The target is 50S ribosomal protein L6 from Neorickettsia, or possibly one domain of it. Its site combines exposed strands, nearby loops and helical surfaces, and the binder is a nanobody.

Target sequence: MSRVGESSIDISGLDCSFERSTGVVRFSSGEVSVSHSLPGGIFCEVSAGRIQLSAEDDSMSMLLGLHRSLLNNIACGLRKKFQRRLVLNGVGYKAEVRGRYLILYLGYTHNIKYFIFDAVSITAVKPTELLVESSDKHVLGLVVSDLCSLRRYDPYKGKGIFPSDVVMPRKEAKKK

Starting nanobody: EVQLVESGGGLVQAGGSLRLSCVASGITLSNRVLAWYRQPPGNERDWVATISSYSEIYADSVKGRFTVSRDNAKNTLYLQMNSLEPEDTATYYCWDRRRQIWGQGTLVTVSS

A model of the two together, with the target as the first chain:
Amino acid sequence: MSRVGESSIDISGLDCSFERSTGVVRFSSGEVSVSHSLPGGIFCEVSAGRIQLSAEDDSMSMLLGLHRSLLNNIACGLRKKFQRRLVLNGVGYKAEVRGRYLILYLGYTHNIKYFIFDAVSITAVKPTELLVESSDKHVLGLVVSDLCSLRRYDPYKGKGIFPSDVVMPRKEAKKK
Amino acid sequence: EVQLVESGGGLVQAGGSLRLSCVASGITLSNRVLAWYRQPPGNERDWVATISSYSEIYADSVKGRFTVSRDNAKNTLYLQMNSLEPEDTATYYCWDRRRQIWGQGTLVTVSS
């Protein structure tokens, strides 16, 4: 037993349309538009600042839930971008934004240039703290993973690039 | 060797359509975050569209006119450009997030 579109999705402040012939849902918010394709048998009703999904039959309930979650993330991200804060901890570790690149000084012989493509925004709140934002939750996760991998957290020294909202464990070096 | 090669550019009249292709070798394009950018003559490279696993995001200047897509079987990224305007004249580049690499570009000229 499942409810059709279990709950509607709040799209207040967004322009939204559904094209039945293609199955495409389009959201617009000022500077950008975002589209998402629904699989056959999943339908979208747009009304009064809300959207609701429905399925052709009950066998599609998992797929309905998946696409409702994806559309809700898009709507949420367009109203308020997803964000994550990263800390650079280590002697001489720092970063700055220079044009379209994030320049990272991580103790290597050469600094690292990371291209800041337009689906993501990176701000150096201070040289040791980055704010990463995106309207696409998946893109945010990938970029955060990219940055953390440039200098993985070392629990013995407490050094690396890691999210500020996670308590990173410390370990003592093993001795005799 | 990893390469991205754009094609499909050319001269087209205003109001016309073109489909650009970006063929990848040495990498598989499925499930990647990919983008199209363009560089108008004498100007900086501008963002056009981004495709992820779940959505396509477009710059306001191309909304409703351009569609980004990919064909996993052909390992190819596409940009369908409709209702072309002279302001769309540029060299178009594809870009792969994971490898941080650009293609060589394909020139699109839209005449009035």

Both chains are numbered sequentially, without an antibody numbering scheme. Mutated residues always belong to the binder, and the partners they touch to the target. All structures and outcomes here are a model's predictions, and real binding may differ.

The first candidate is R97→Y in CDR3, where the arginine lies against target F117 and L142 and forms a salt bridge with D146. Computed binding goes down sharply, and the complex can no longer be modelled reliably. Tyrosine has no charge to offer D146, and its rigid ring may fit poorly where a flexible chain lay.

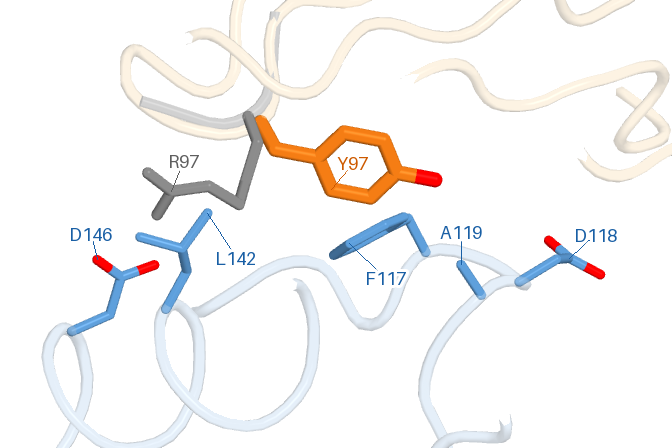
R97→Y overlaid on the earlier pose near target F117, L142 and D146, with the old side chain gray, the new one orange and target residues blue. In every panel, a dashed line is a polar contact in that particular model; some don't hold up in repeat predictions, and the text doesn't count them.

Y58→Q/Q100→F changes a CDR2 residue that pairs backbones with target S33 and a CDR3 residue that rests on Y114 and hydrogen-bonds to the F115 backbone. The candidate ranks far worse, with no dependable placement. Phenylalanine cannot make a side-chain hydrogen bond, but either mutation could be responsible.

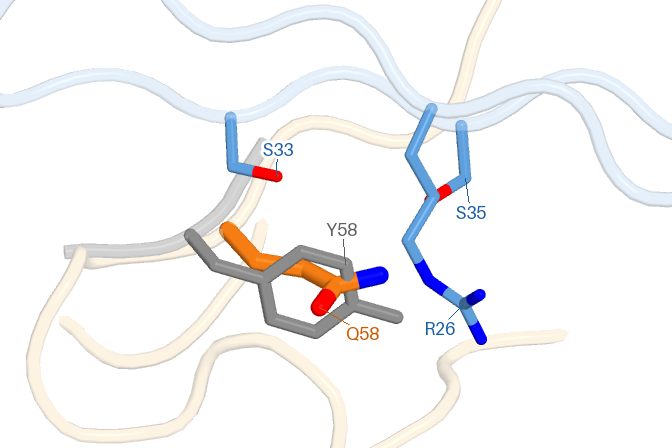
Y58→Q beside target R26, S33 and S35.

In I57→Q/Y58→M, the isoleucine being replaced touches target V32 and V34, next to the tyrosine paired with S33. The predicted effect is strongly negative, and the pose is uncertain. Both original side chains suit an extended strand, so their loss may loosen this pairing.

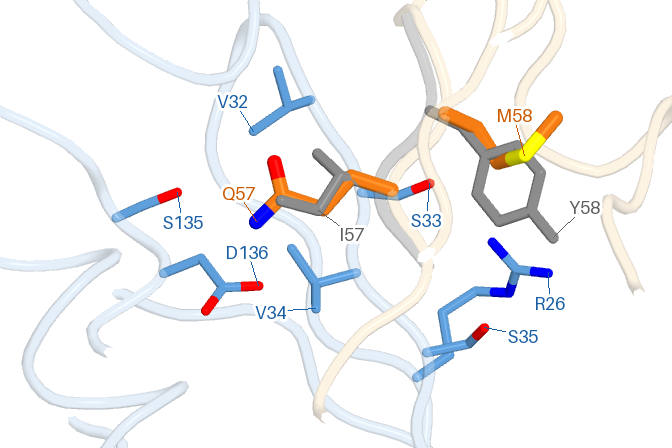
I57→Q/Y58→M overlaid on the earlier pose along target V32 to S35.

R98→K exchanges a CDR3 arginine that has no consistent target partner. It ranks better and becomes the best design so far. The lysine also lacks a steady partner, so contacts do not explain the gain.

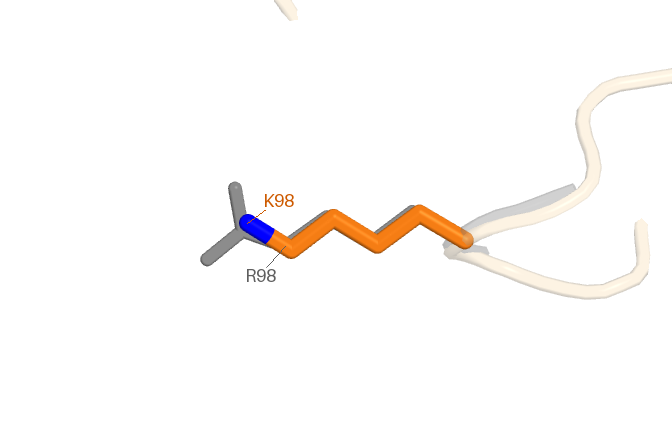
R98→K, with no target residue near enough to draw.

Y54→W/E56→R alters CDR2, where Y54 leans on target L70 and bonds through its backbone to H36, and E56 pairs backbones with S35. Computed binding goes down. These contacts survive and the tryptophan also reaches H138, so the cost may lie in ring size or charge reversal.

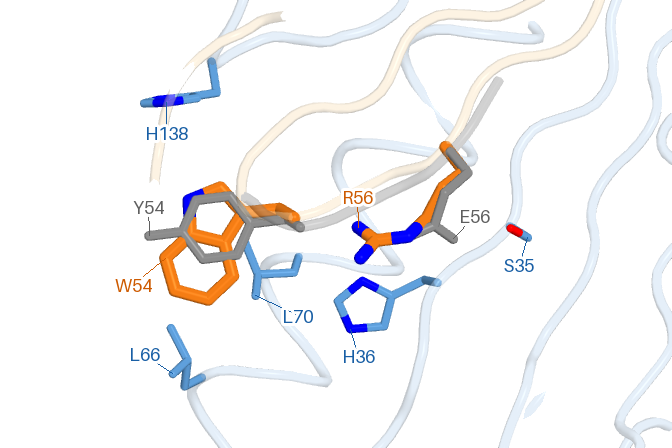
Y54→W/E56→R near target S35, H36, L70 and H138.

The next candidate is T50→H/S55→F/E56→L/Q100→R. T50 grazes target F117 and A119, and S55 grazes V34, S35, I74 and D136, while E56 holds S35 and Q100 holds Y114 and F115. The set is predicted to be very damaging, leaving no trustworthy pose. Larger side chains at 50 and 55 may crowd the interface, though no single cause is isolated.

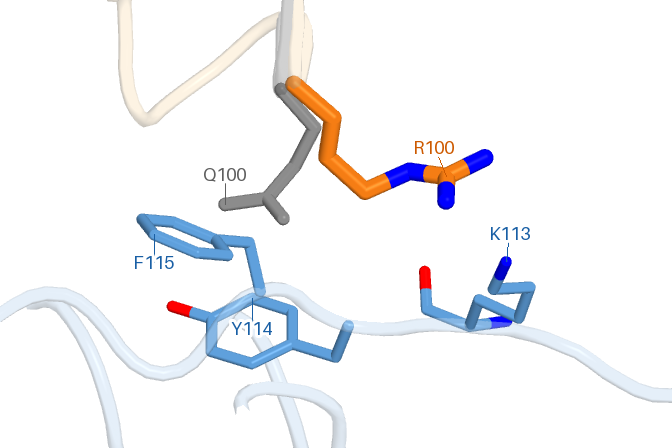
Q100→R overlaid on the earlier pose near target K113, Y114 and F115.

T50→L/Y54→F/A59→D/R97→V replaces light contacts from T50 (target F117, A119) and A59 (E31), along with Y54 at H36 and L70 and R97 at F117, L142 and D146. It ranks far worse. L50 meets F117 and V139, and V97 keeps the hydrophobic partners, but the salt bridge is gone. F54 leaves H36 and L70 for N73, I74, D136 and K137, and D59 has no stable partner. The added packing seems a poor trade for the lost polar bonds.

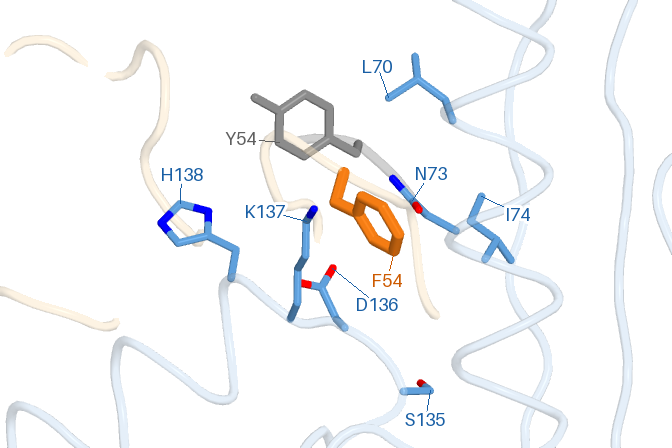
Y54→F among target L70, N73, I74, D136 and K137.

With S52→T/E56→Q, the residues changed are a serine brushing target D136 and the glutamate paired with S35. Computed binding goes up greatly, making this the best design so far. T52 lightly touches V139 as well as D136, and Q56 preserves the pairing. The added methyl may improve the fit, or removing a charge may help, but such small contact changes hardly account for the size of the gain.

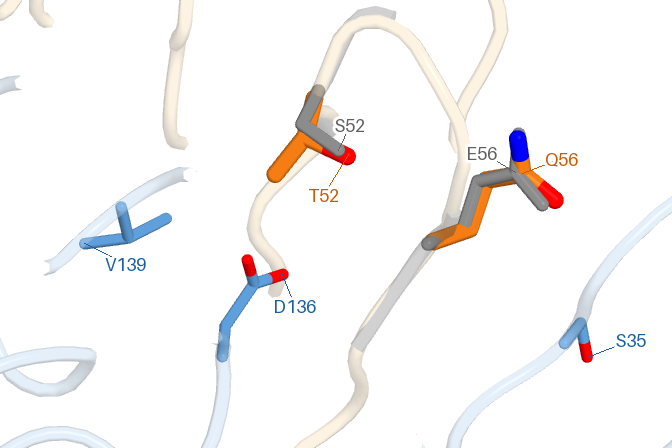
S52→T/E56→Q near target S35, D136 and V139.

S55→E/Y58→R puts charges in place of a serine skimming target V34, S35, H36 and I74 and the tyrosine paired with S33. The predicted effect is heavily negative, and the binder's position is unresolved. A glutamate near hydrophobic side chains and acidic D136 is one plausible cause.

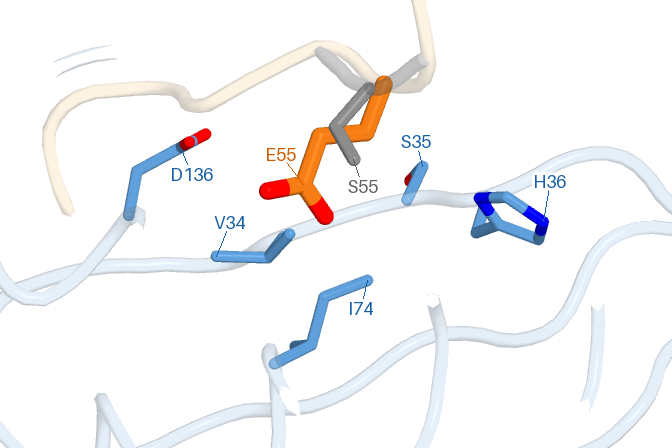
S55→E overlaid on the earlier pose near target V34, H36, I74 and D136.

S55→Q/I57→V lengthens the same serine and shortens the isoleucine resting on target V34. This candidate ranks worse. Q55 lies against V34 and I74 without gaining a hydrogen bond, and V57 still meets V34. Covering an amide without giving it a partner may cost more than the packing returns.

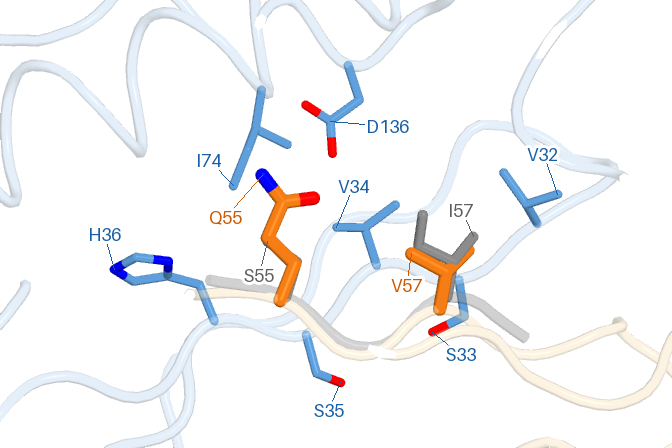
S55→Q/I57→V near target V34, I74 and D136.

Y54→L/I57→L/A59→N/R97→I changes the residues at target H36 and L70, at V34, lightly at E31, and at F117, L142 and D146, respectively. Computed binding goes down steeply. L54 only skims its partners, L57 adds D136, and N59 stays marginal. I97 keeps F117 and L142 without the salt bridge, which again suggests that hydrophobic contact alone is insufficient there.

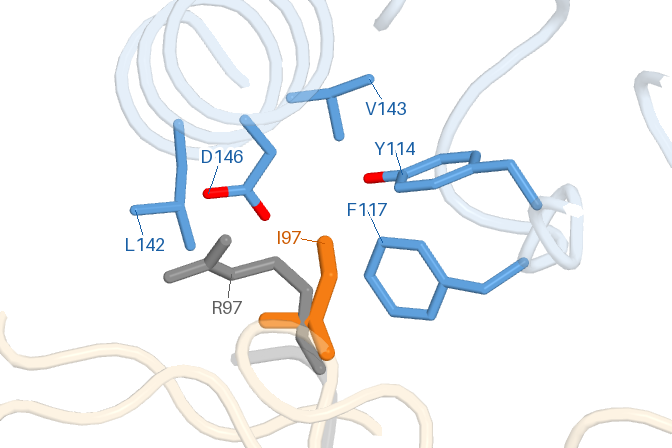
R97→I near target F117, L142 and D146.

T52→V/S55→P/I57→L/Y58→G reworks CDR2, whose original residues touch target D136 and V139 faintly at 52, skim V34 to H36 and I74 at 55, and hold V34 at 57 and S33 at 58. It is predicted to be severely damaging. V52 meets V139, P55 meets V34 and I74, L57 adds A119, and G58 still pairs with S33. However, binder Y54 loses its bond to H36 and binder K63 leaves S33, perhaps because proline and glycine reshape the backbone.

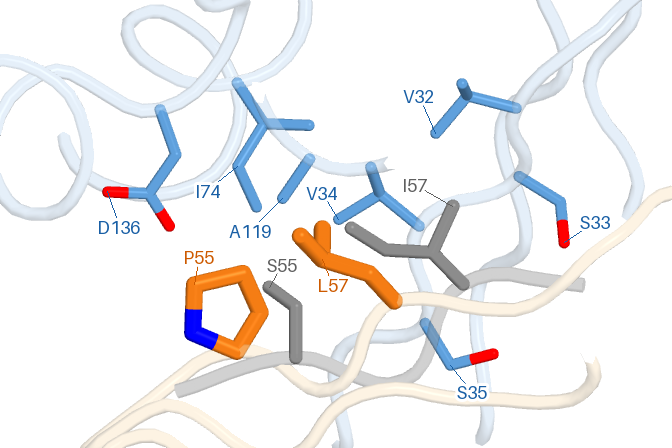
S55→P/I57→L near target V34, I74 and A119.

S55→M/Q56→W/I57→N/Q100→T affects the CDR2 stretch along target V34 and S35, plus the glutamine at Y114 and F115. The candidate ranks far worse and cannot be placed with confidence. Disturbing two separate parts of the interface may be too much, though the individual effects are unknown.

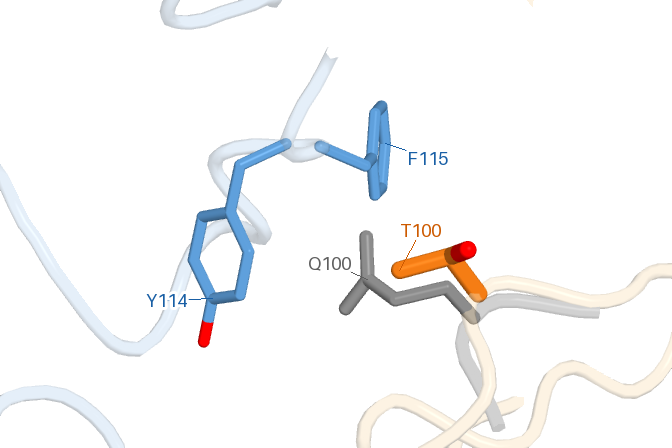
Q100→T overlaid on the earlier pose beside target Y114 and F115.

In S30→K/S53→E/S55→N/Q56→E, S30 in CDR1 has no regular partner, S53 grazes target H138, S55 skims V34 to H36 and I74, and Q56 pairs with S35. The combination is predicted to be advantageous and is now the best design so far. N55 settles against V34 and I74 and hydrogen-bonds to H36 and D136. K30 and E53 make no lasting contact, and the restored E56 keeps the pairing. The short amide of N55 is the likeliest contributor, although it is not tested alone.

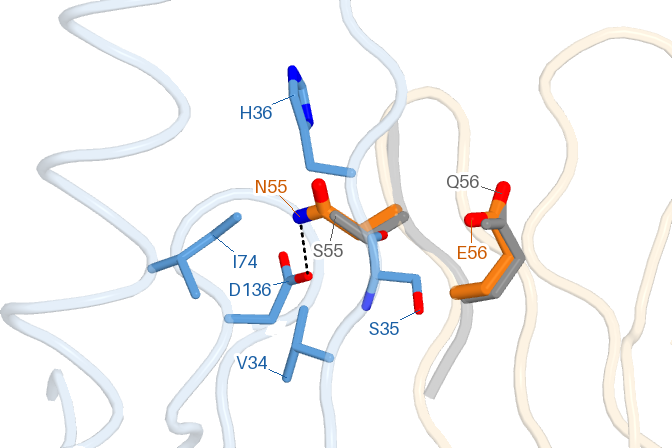
S55→N/Q56→E near target V34, S35, H36, I74 and D136.

Y54→L/W95→P removes two rings: the tyrosine against target L70 and H138, with its backbone bonded to H36, and the CDR3 tryptophan against F115 and F117. The predicted effect is negative. L54 retains H36 and L70 but not H138, P95 makes no steady contact, and binder Y37 loses its side-chain bond to D118. The smaller residues probably leave hydrophobic surface poorly covered.

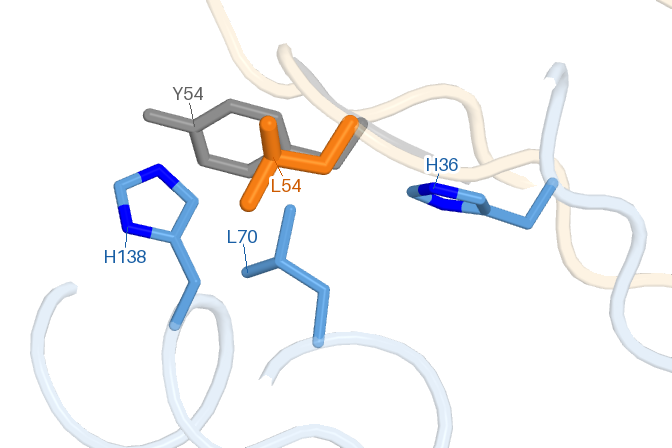
Y54→L near target H36, L70 and H138.

I57→Y enlarges the residue resting on target V34. It is predicted to be tolerated and ranks about the same, so it is not carried forward. The tyrosine keeps V34 and hydrogen-bonds to D136, and binder W47 and T50 gain bonds to D118. Binder Y54 leaves H138 and binder Y37 loses packing against D118, which may cancel those gains.

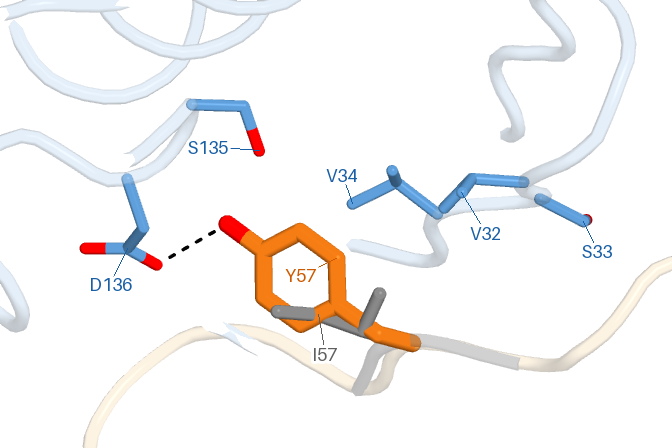
I57→Y near target V32, V34 and D136.

N55→L/Y58→Q replaces the asparagine bonded to target H36 and D136 and the tyrosine paired with S33. Computed binding goes down. L55 lies against V34, H36 and I74 without the hydrogen bonds, while Q58 maintains the backbone pairing. The missing bonds are a likely cause, though losing the ring may also matter.

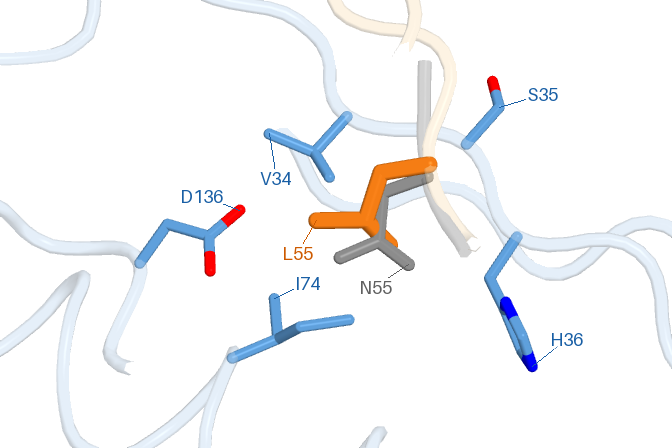
N55→L near target V34, H36, I74 and D136.

The best design overall carries S30→K/S52→T/S53→E/S55→N/R98→K, with position 56 back at glutamate. It ranks far better than the start, and its interface is predicted with confidence.

Final nanobody: EVQLVESGGGLVQAGGSLRLSCVASGITLKNRVLAWYRQPPGNERDWVATITEYNEIYADSVKGRFTVSRDNAKNTLYLQMNSLEPEDTATYYCWDRKRQIWGQGTLVTVSS

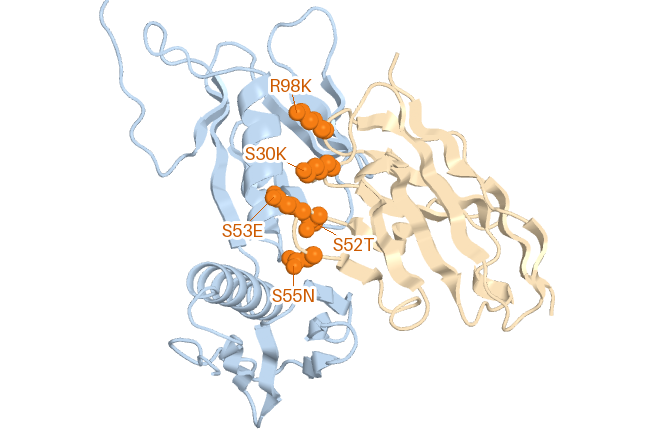
The final complex, with the target pale blue, the binder pale orange and side chains that differ from the start as orange spheres.

For this target, the predictions favor backbone pairing of binder E56, Y58 and D60 with target S35, S33 and E31. Around that strand, they favor tyrosine at 54 against L70 and H138, threonine at 52, and asparagine at 55 to bond with H36 and D136. Position 56 accepts glutamate or glutamine, and 57 accepts isoleucine or tyrosine against V34. Every candidate replacing binder Y54, Y58 or Q100 ranks worse, though always with other mutations present.

The predictions also favor covering target F115 and F117 with binder V33, Y37, W95 and W102, while binder Y37 and W47 hold D118 and binder Q100 holds Y114 and F115. The clearest single preference is arginine at 97, which combines hydrophobic contact with the salt bridge to D146. They disfavor trading these polar bonds for extra packing, and, less certainly, placing bulky or acidic side chains at 55 or proline and glycine in the paired stretch of CDR2.